# Mutating a nanobody against a UPF0033 domain-containing protein

The target is a UPF0033 domain-containing protein from Pseudomonadota.

Target sequence: MFPSMTMIRLDLTGLKCPLPTLKTRKALQSLKAGERLEVCCTDPLAVIDIPNLIRETGDRVEIVDRSDRGILFLIEKTGQAG

Starting nanobody, numbered sequentially rather than by an antibody scheme: QVQLQESGGGLVQPGSSLRLSCAASGFTFENYYMHWVRQAPGKGPEWVSSINSDGSLTNYATSVKGRFSISRDNPSKTLYLQMNSLRPEDSAVYYCAAEKPPKGEYYRIEFEYRGQGTQVTVSS

All structures and binding changes here are computed by a model, not measured.

## Design 1: Tyr33 to Asp

Problem: Tyr33, in the binder's CDR1 loop, rests against target Arg9. Should we prioritize Tyr33 to Asp when choosing binders to make?

Solution: No, predicted binding falls sharply. The model finds no reliable bound arrangement, so an acid near an arginine is evidently no guarantee of a useful salt bridge. The starting nanobody remains the parent sequence.

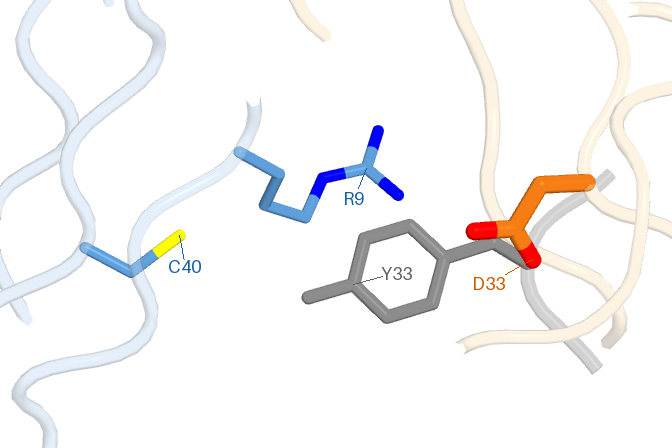
Tyr33 to Asp, with the old side chain in gray, the new one in orange, and target Arg9 and Cys40 in blue. Here and below, any dashes link polar atoms that lie close in one sampled model; a bond that most other predictions lack is treated as absent in the text.

## Design 2: Tyr107 to Trp

Problem: Binder Tyr107, in CDR3, pairs its backbone with that of target Arg9, lies against that residue and makes a further hydrogen bond to it. If we mutate Tyr107 to Trp, do we lose affinity?

Solution: Yes, predicted affinity drops steeply, and Tyr107 stays. The complex can no longer be modelled with confidence. Tryptophan is still aromatic, but its larger ring may not fit, and it lacks tyrosine's hydroxyl.

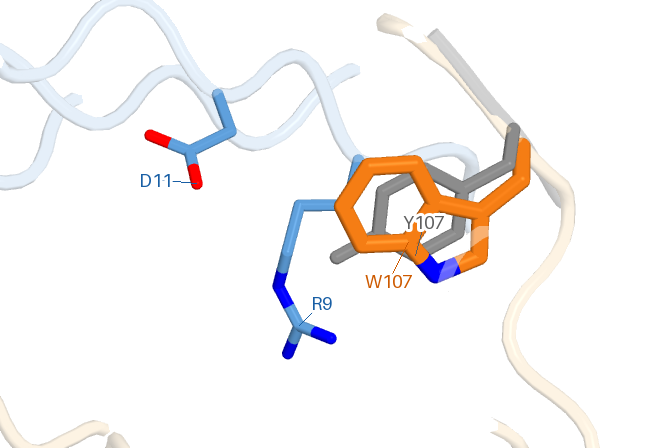
Tyr107 to Trp beside target Arg9 and Asp11.

## Design 3: Tyr33 to Asn

Problem: A small, neutral amide replaces the binder ring that leans on target Arg9. What verdict would you give Tyr33 to Asn?

Solution: Neutral; predicted binding is about flat, and the parent sequence stands. Asn33 only grazes Arg9, and binder Ile109 loses contact with target Met5. The ring seems dispensable in this setting, which suggests that aspartate's problem is its charge.

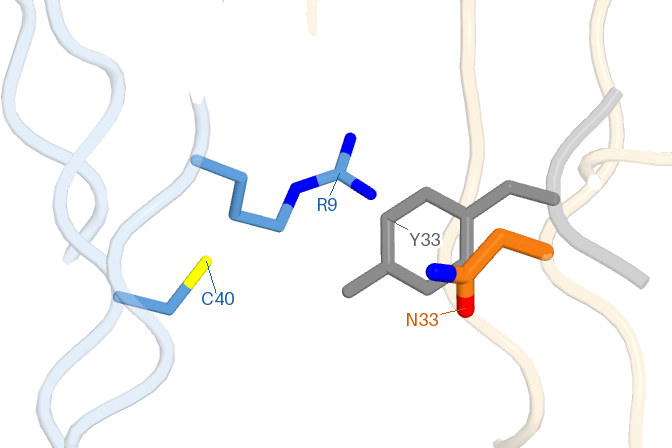
Tyr33 to Asn near target Arg9 and Cys40.

## Design 4: Asp54 to Tyr

Problem: Binder Asp54, in CDR2, forms a salt bridge with target Arg69. Is binding preserved in the Asp54 to Tyr variant?

Solution: Yes, it is essentially preserved in the model. Tyr54 hardly reaches Arg69, and binder Ile109 again leaves target Met5. The salt bridge may be worth little, as is common when water competes for the charges. The mutation is not kept.

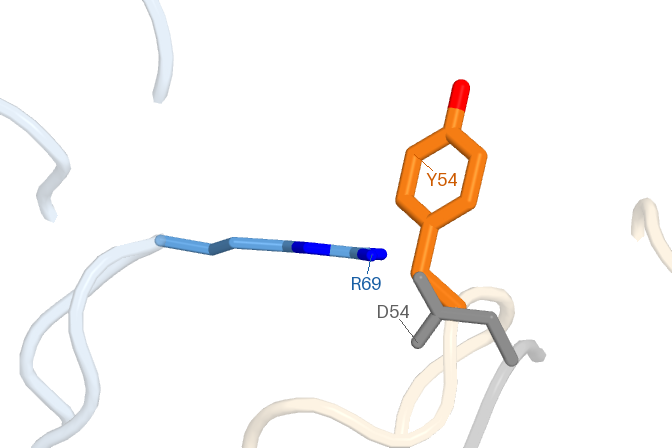
Asp54 to Tyr next to target Arg69.

## Design 5: Asp54 to Trp

Problem: A still larger ring replaces the same binder acid that pairs with target Arg69. Would you rate Asp54 to Trp as positive, negative or null for affinity?

Solution: Null, most likely, according to the prediction. Trp54 merely brushes Arg69. Aromatic rings can stack on arginine, but neither ring tried here appears to do so. Asp54 remains.

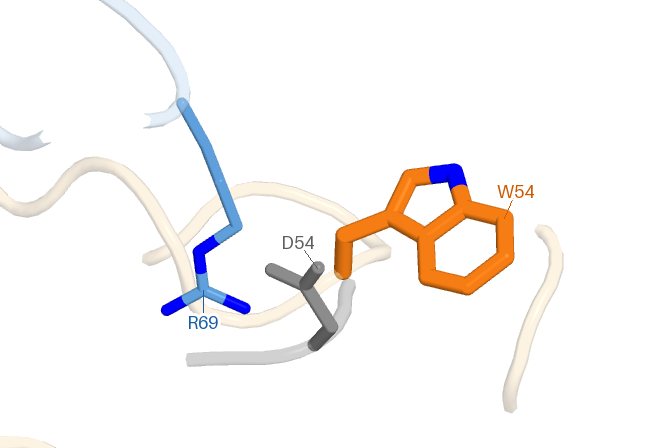
Asp54 to Trp with target Arg69.

## Design 6: Tyr33 to Glu

Problem: Glutamate reaches farther than aspartate from the spot where binder Tyr33 meets target Arg9. Does Tyr33 to Glu deserve priority?

Solution: No, computed binding is far weaker, so Tyr33 stays. No dependable pose emerges. With both acids harmful and asparagine tolerated, negative charge is the likely cause, perhaps because binder Glu99 already pairs with Arg9.

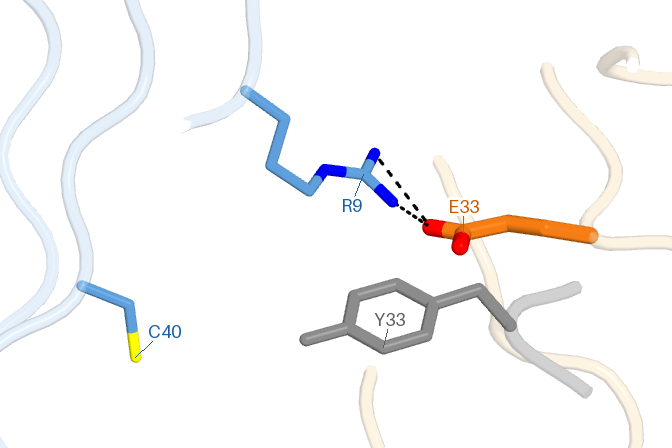
Tyr33 to Glu beside target Arg9 and Cys40.

## Design 7: Tyr107 to Asn

Problem: Binder Tyr107 holds target Arg9 through packing and hydrogen bonds. Does mutating Tyr107 to Asn cost affinity?

Solution: Yes, the predicted loss is large, and the parent sequence is unchanged. The binder's placement is too uncertain to read contacts from. Since a larger ring and a smaller polar group both fare badly, this site probably depends on tyrosine's particular shape and chemistry.

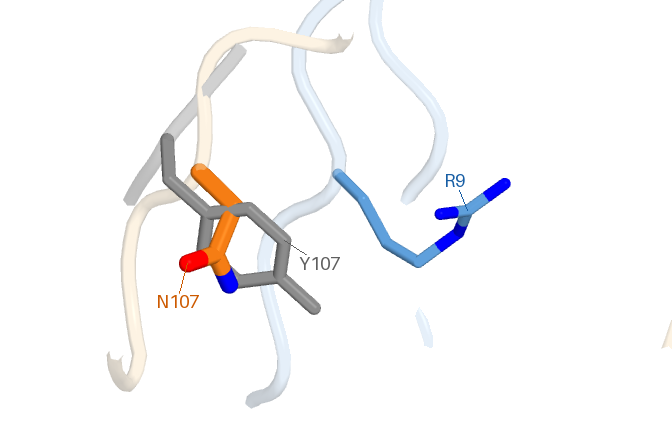
Tyr107 to Asn alongside target Arg9.

## Design 8: Ser56 to Asp

Problem: Binder Ser56, in CDR2, sits against target Arg69. What is your verdict on Ser56 to Asp?

Solution: Favourable; predicted binding goes up. Asp56 forms a salt bridge with Arg69 and a hydrogen bond to target Ser67, nestling against both, while binder Leu57 gains contact with target Arg66. A carboxylate likely suits this loop because it can engage a positive charge and a hydroxyl together. This design becomes the parent sequence.

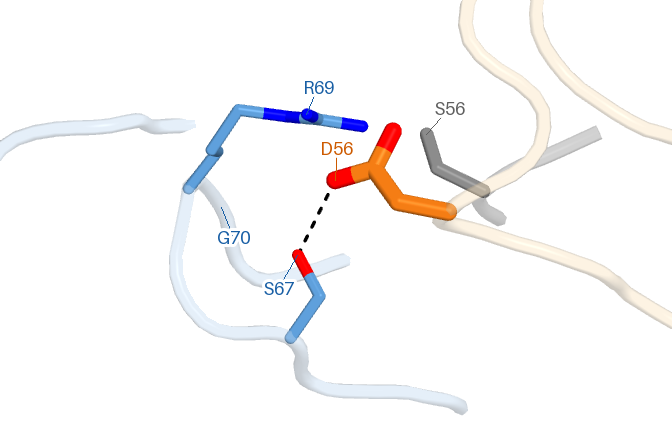
Ser56 to Asp among target Ser67, Arg69 and Gly70.

## Design 9: Glu105 to Ile

Problem: Binder Glu105, in CDR3, touches target Lys23, forms a salt bridge with it and shares a backbone hydrogen bond with target Asp11. Is binding preserved with Glu105 to Ile?

Solution: Yes, modelled binding is about the same. Ile105 keeps the backbone bond and lies against target Leu10, Asp11 and Lys23, so nonpolar packing may offset the missing charge pair. The mutation is not carried forward.

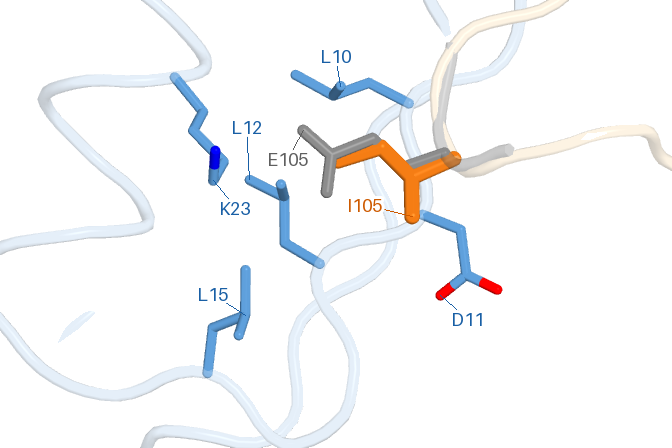
Glu105 to Ile with target Leu10, Asp11, Leu12, Leu15 and Lys23.

## Design 10: Glu105 to His

Problem: An imidazole ring now replaces the binder acid that contacts target Asp11 and Lys23. Is Glu105 to His positive, negative or null for affinity?

Solution: Negative, most likely; predicted binding falls, and Glu105 stays. His105 keeps the backbone bond and adds a hydrogen bond to Asp11, but leaves Lys23. Despite some gains elsewhere, binder Leu57 loses target Gly70 and Leu72, and binder Tyr106 loses target Leu37. Unlike isoleucine, histidine may give up the salt bridge without enough packing in return.

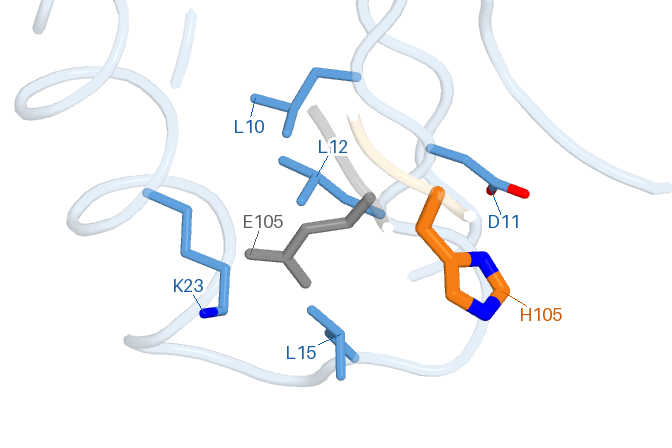
Glu105 to His with target Leu10, Asp11, Leu12, Leu15 and Lys23.

## Design 11: Pro101 to Asn

Problem: Binder Pro101, in CDR3, has no consistent contact with the target. Should we prioritize Pro101 to Asn?

Solution: Yes, predicted binding rises. Asn101 hydrogen bonds to target Asp11, while binder Tyr33 gains a hydrogen bond to target Arg9 and contact with target Cys40. Binder Glu105 loses its backbone bond to Asp11 and its packing against target Lys23. Proline cannot donate a hydrogen bond, so the new donor and a freer backbone plausibly outweigh those losses. Asn101 joins Asp56 in the parent sequence.

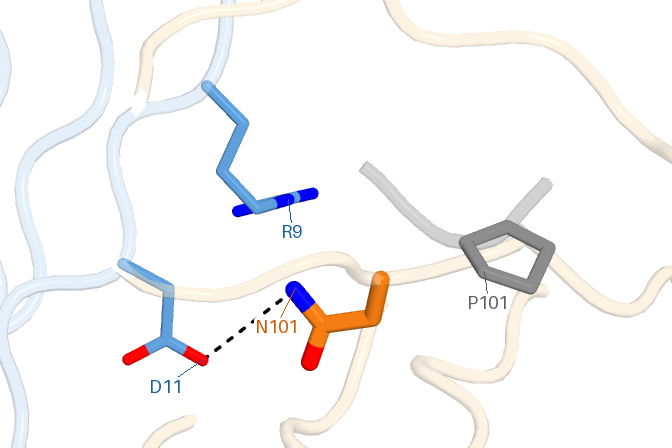
Pro101 to Asn near target Arg9 and Asp11, with the old binder laid onto the new pose.

## Design 12: Pro102 to Arg

Problem: The binder's next residue, Pro102, only skims target Asp11. If we mutate Pro102 to Arg, do we lose affinity?

Solution: No, we are predicted to gain it. Arg102 finds no lasting partner on the target, so its own contacts do not explain the result. Binder Tyr33 switches its hydrogen bond from target Arg9 to Asp11, binder Leu57 reaches target Cys40, and binder Glu105 loses its salt bridge. Removing proline may let the loop settle differently. Arg102 enters the parent sequence.

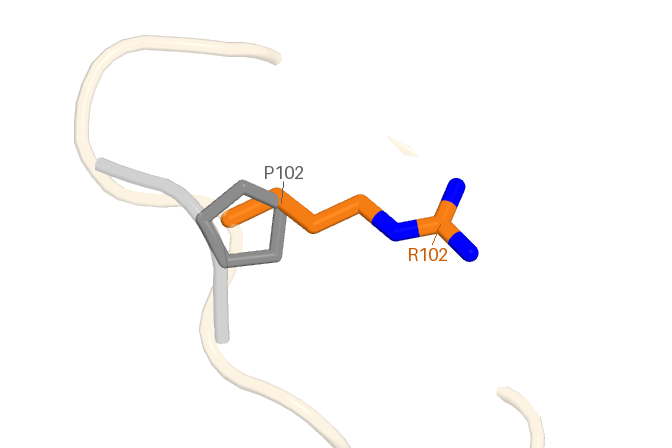
Pro102 to Arg, with no target residue close enough to draw.

## Design 13: Asn101 to Pro

Problem: Binder Asn101 touches target Asp11 and hydrogen bonds to it. How would you judge Asn101 to Pro, which restores the original residue while keeping Arg102?

Solution: Unfavourable; computed binding goes down. Pro101 scarcely meets Asp11, and binder Tyr33 loses its hold on target Asp11 and Cys40. Asparagine appears to help both directly and by supporting neighbouring contacts, and it stays.

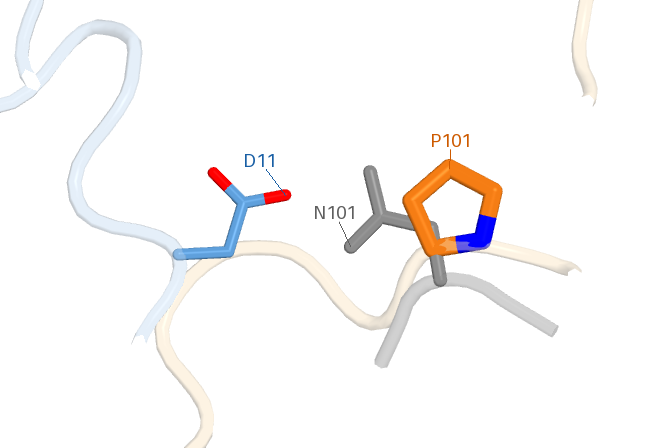
Asn101 to Pro beside target Asp11.

## Design 14: Tyr33 to Lys

Problem: Binder Tyr33 now lies against target Arg9, Asp11 and Cys40, with a hydrogen bond to Asp11. Does binding hold up in the Tyr33 to Lys variant?

Solution: No, predicted binding is greatly reduced. Lys33 puts a positive charge close to Arg9, and the binder shifts, separating its Asp54 from target Arg69 and its Asp56 from target Ser67. Repulsion probably compounds the loss of the ring. The mutation is discarded.

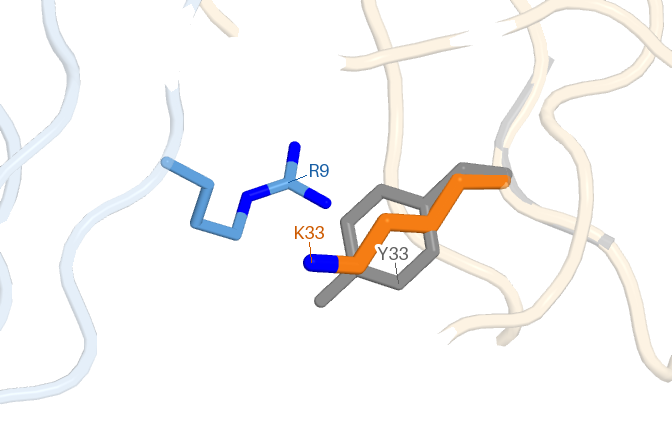
Tyr33 to Lys near target Arg9, with the old binder laid onto the new pose.

## Design 15: Gly104 to Asn

Problem: Binder Gly104, in CDR3, makes a backbone hydrogen bond with target Asp11. Would you call Gly104 to Asn positive, negative or null?

Solution: Null, most likely; expected affinity hardly moves. Asn104 retains the bond and adds contact with target Leu15. The backbone seems to do the useful work here, and the parent sequence keeps glycine.

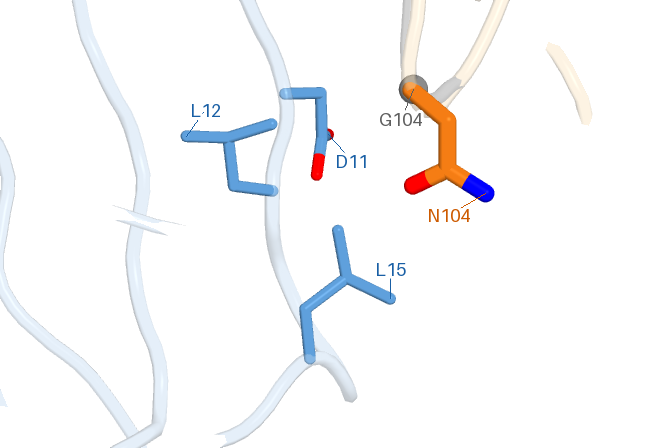
Gly104 to Asn with target Asp11, Leu12 and Leu15.

## Design 16: Tyr33 to Asn

Problem: This mutation returns in a parent sequence whose Tyr33 contacts target Arg9, Asp11 and Cys40. Should we prioritize Tyr33 to Asn here?

Solution: No, predicted binding falls, and Tyr33 is retained. Asn33 makes only glancing contact with Arg9, binder Asn101 no longer packs against Asp11, and binder Lys103 loses its hydrogen bond to target Thr13. A mutation that is neutral in the starting nanobody now has a cost, probably because tyrosine has more interactions to lose.

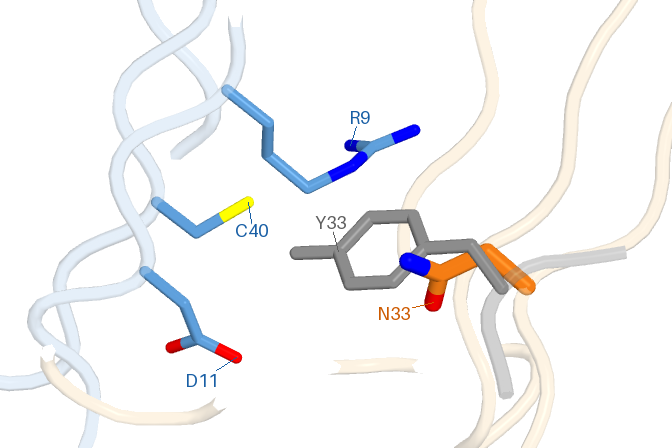
Tyr33 to Asn among target Arg9, Asp11 and Cys40.

## The final sequence and what the target wants

The best overall is design 12, which carries Ser56 to Asp, Pro101 to Asn and Pro102 to Arg. It is predicted to bind far better than the starting nanobody, with a confidently modelled interface.

Final sequence: QVQLQESGGGLVQPGSSLRLSCAASGFTFENYYMHWVRQAPGKGPEWVSSINSDGDLTNYATSVKGRFSISRDNPSKTLYLQMNSLRPEDSAVYYCAAEKNRKGEYYRIEFEYRGQGTQVTVSS

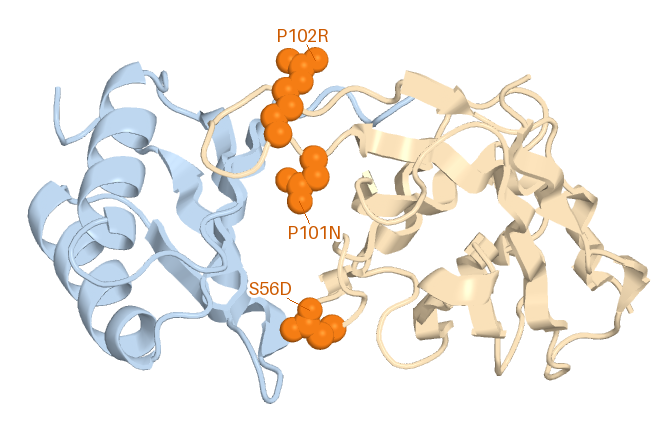
The final complex, with the target in pale blue, the binder in pale orange and the side chains that differ from the start as orange spheres.

The predictions favour a binder whose CDR3 runs along the target's strand, with binder Ile109, Tyr107 and Gly104 making backbone hydrogen bonds to target Met7, Arg9 and Asp11, respectively. Around target Arg9 and Asp11, they favour tyrosine at binder positions 33 and 107 and a hydrogen bond donor such as asparagine at 101, alongside the salt bridge from binder Glu99. Arginine is preferred to proline at 102, possibly for its effect on the loop.

In CDR2, the model favours aspartate at 56, facing target Ser67 and Arg69. Binder Leu57 and, in CDR3, Tyr106 supply broad packing, although no mutation tests them. Binder positions 54 and 104 tolerate the replacements tried without benefit, and 105 accepts isoleucine.

The predictions argue against either charge at binder position 33, tryptophan or asparagine at 107, histidine at 105 and a return to proline at 101. They also disfavour asparagine at 33 once the tyrosine there engages target Asp11 and Cys40.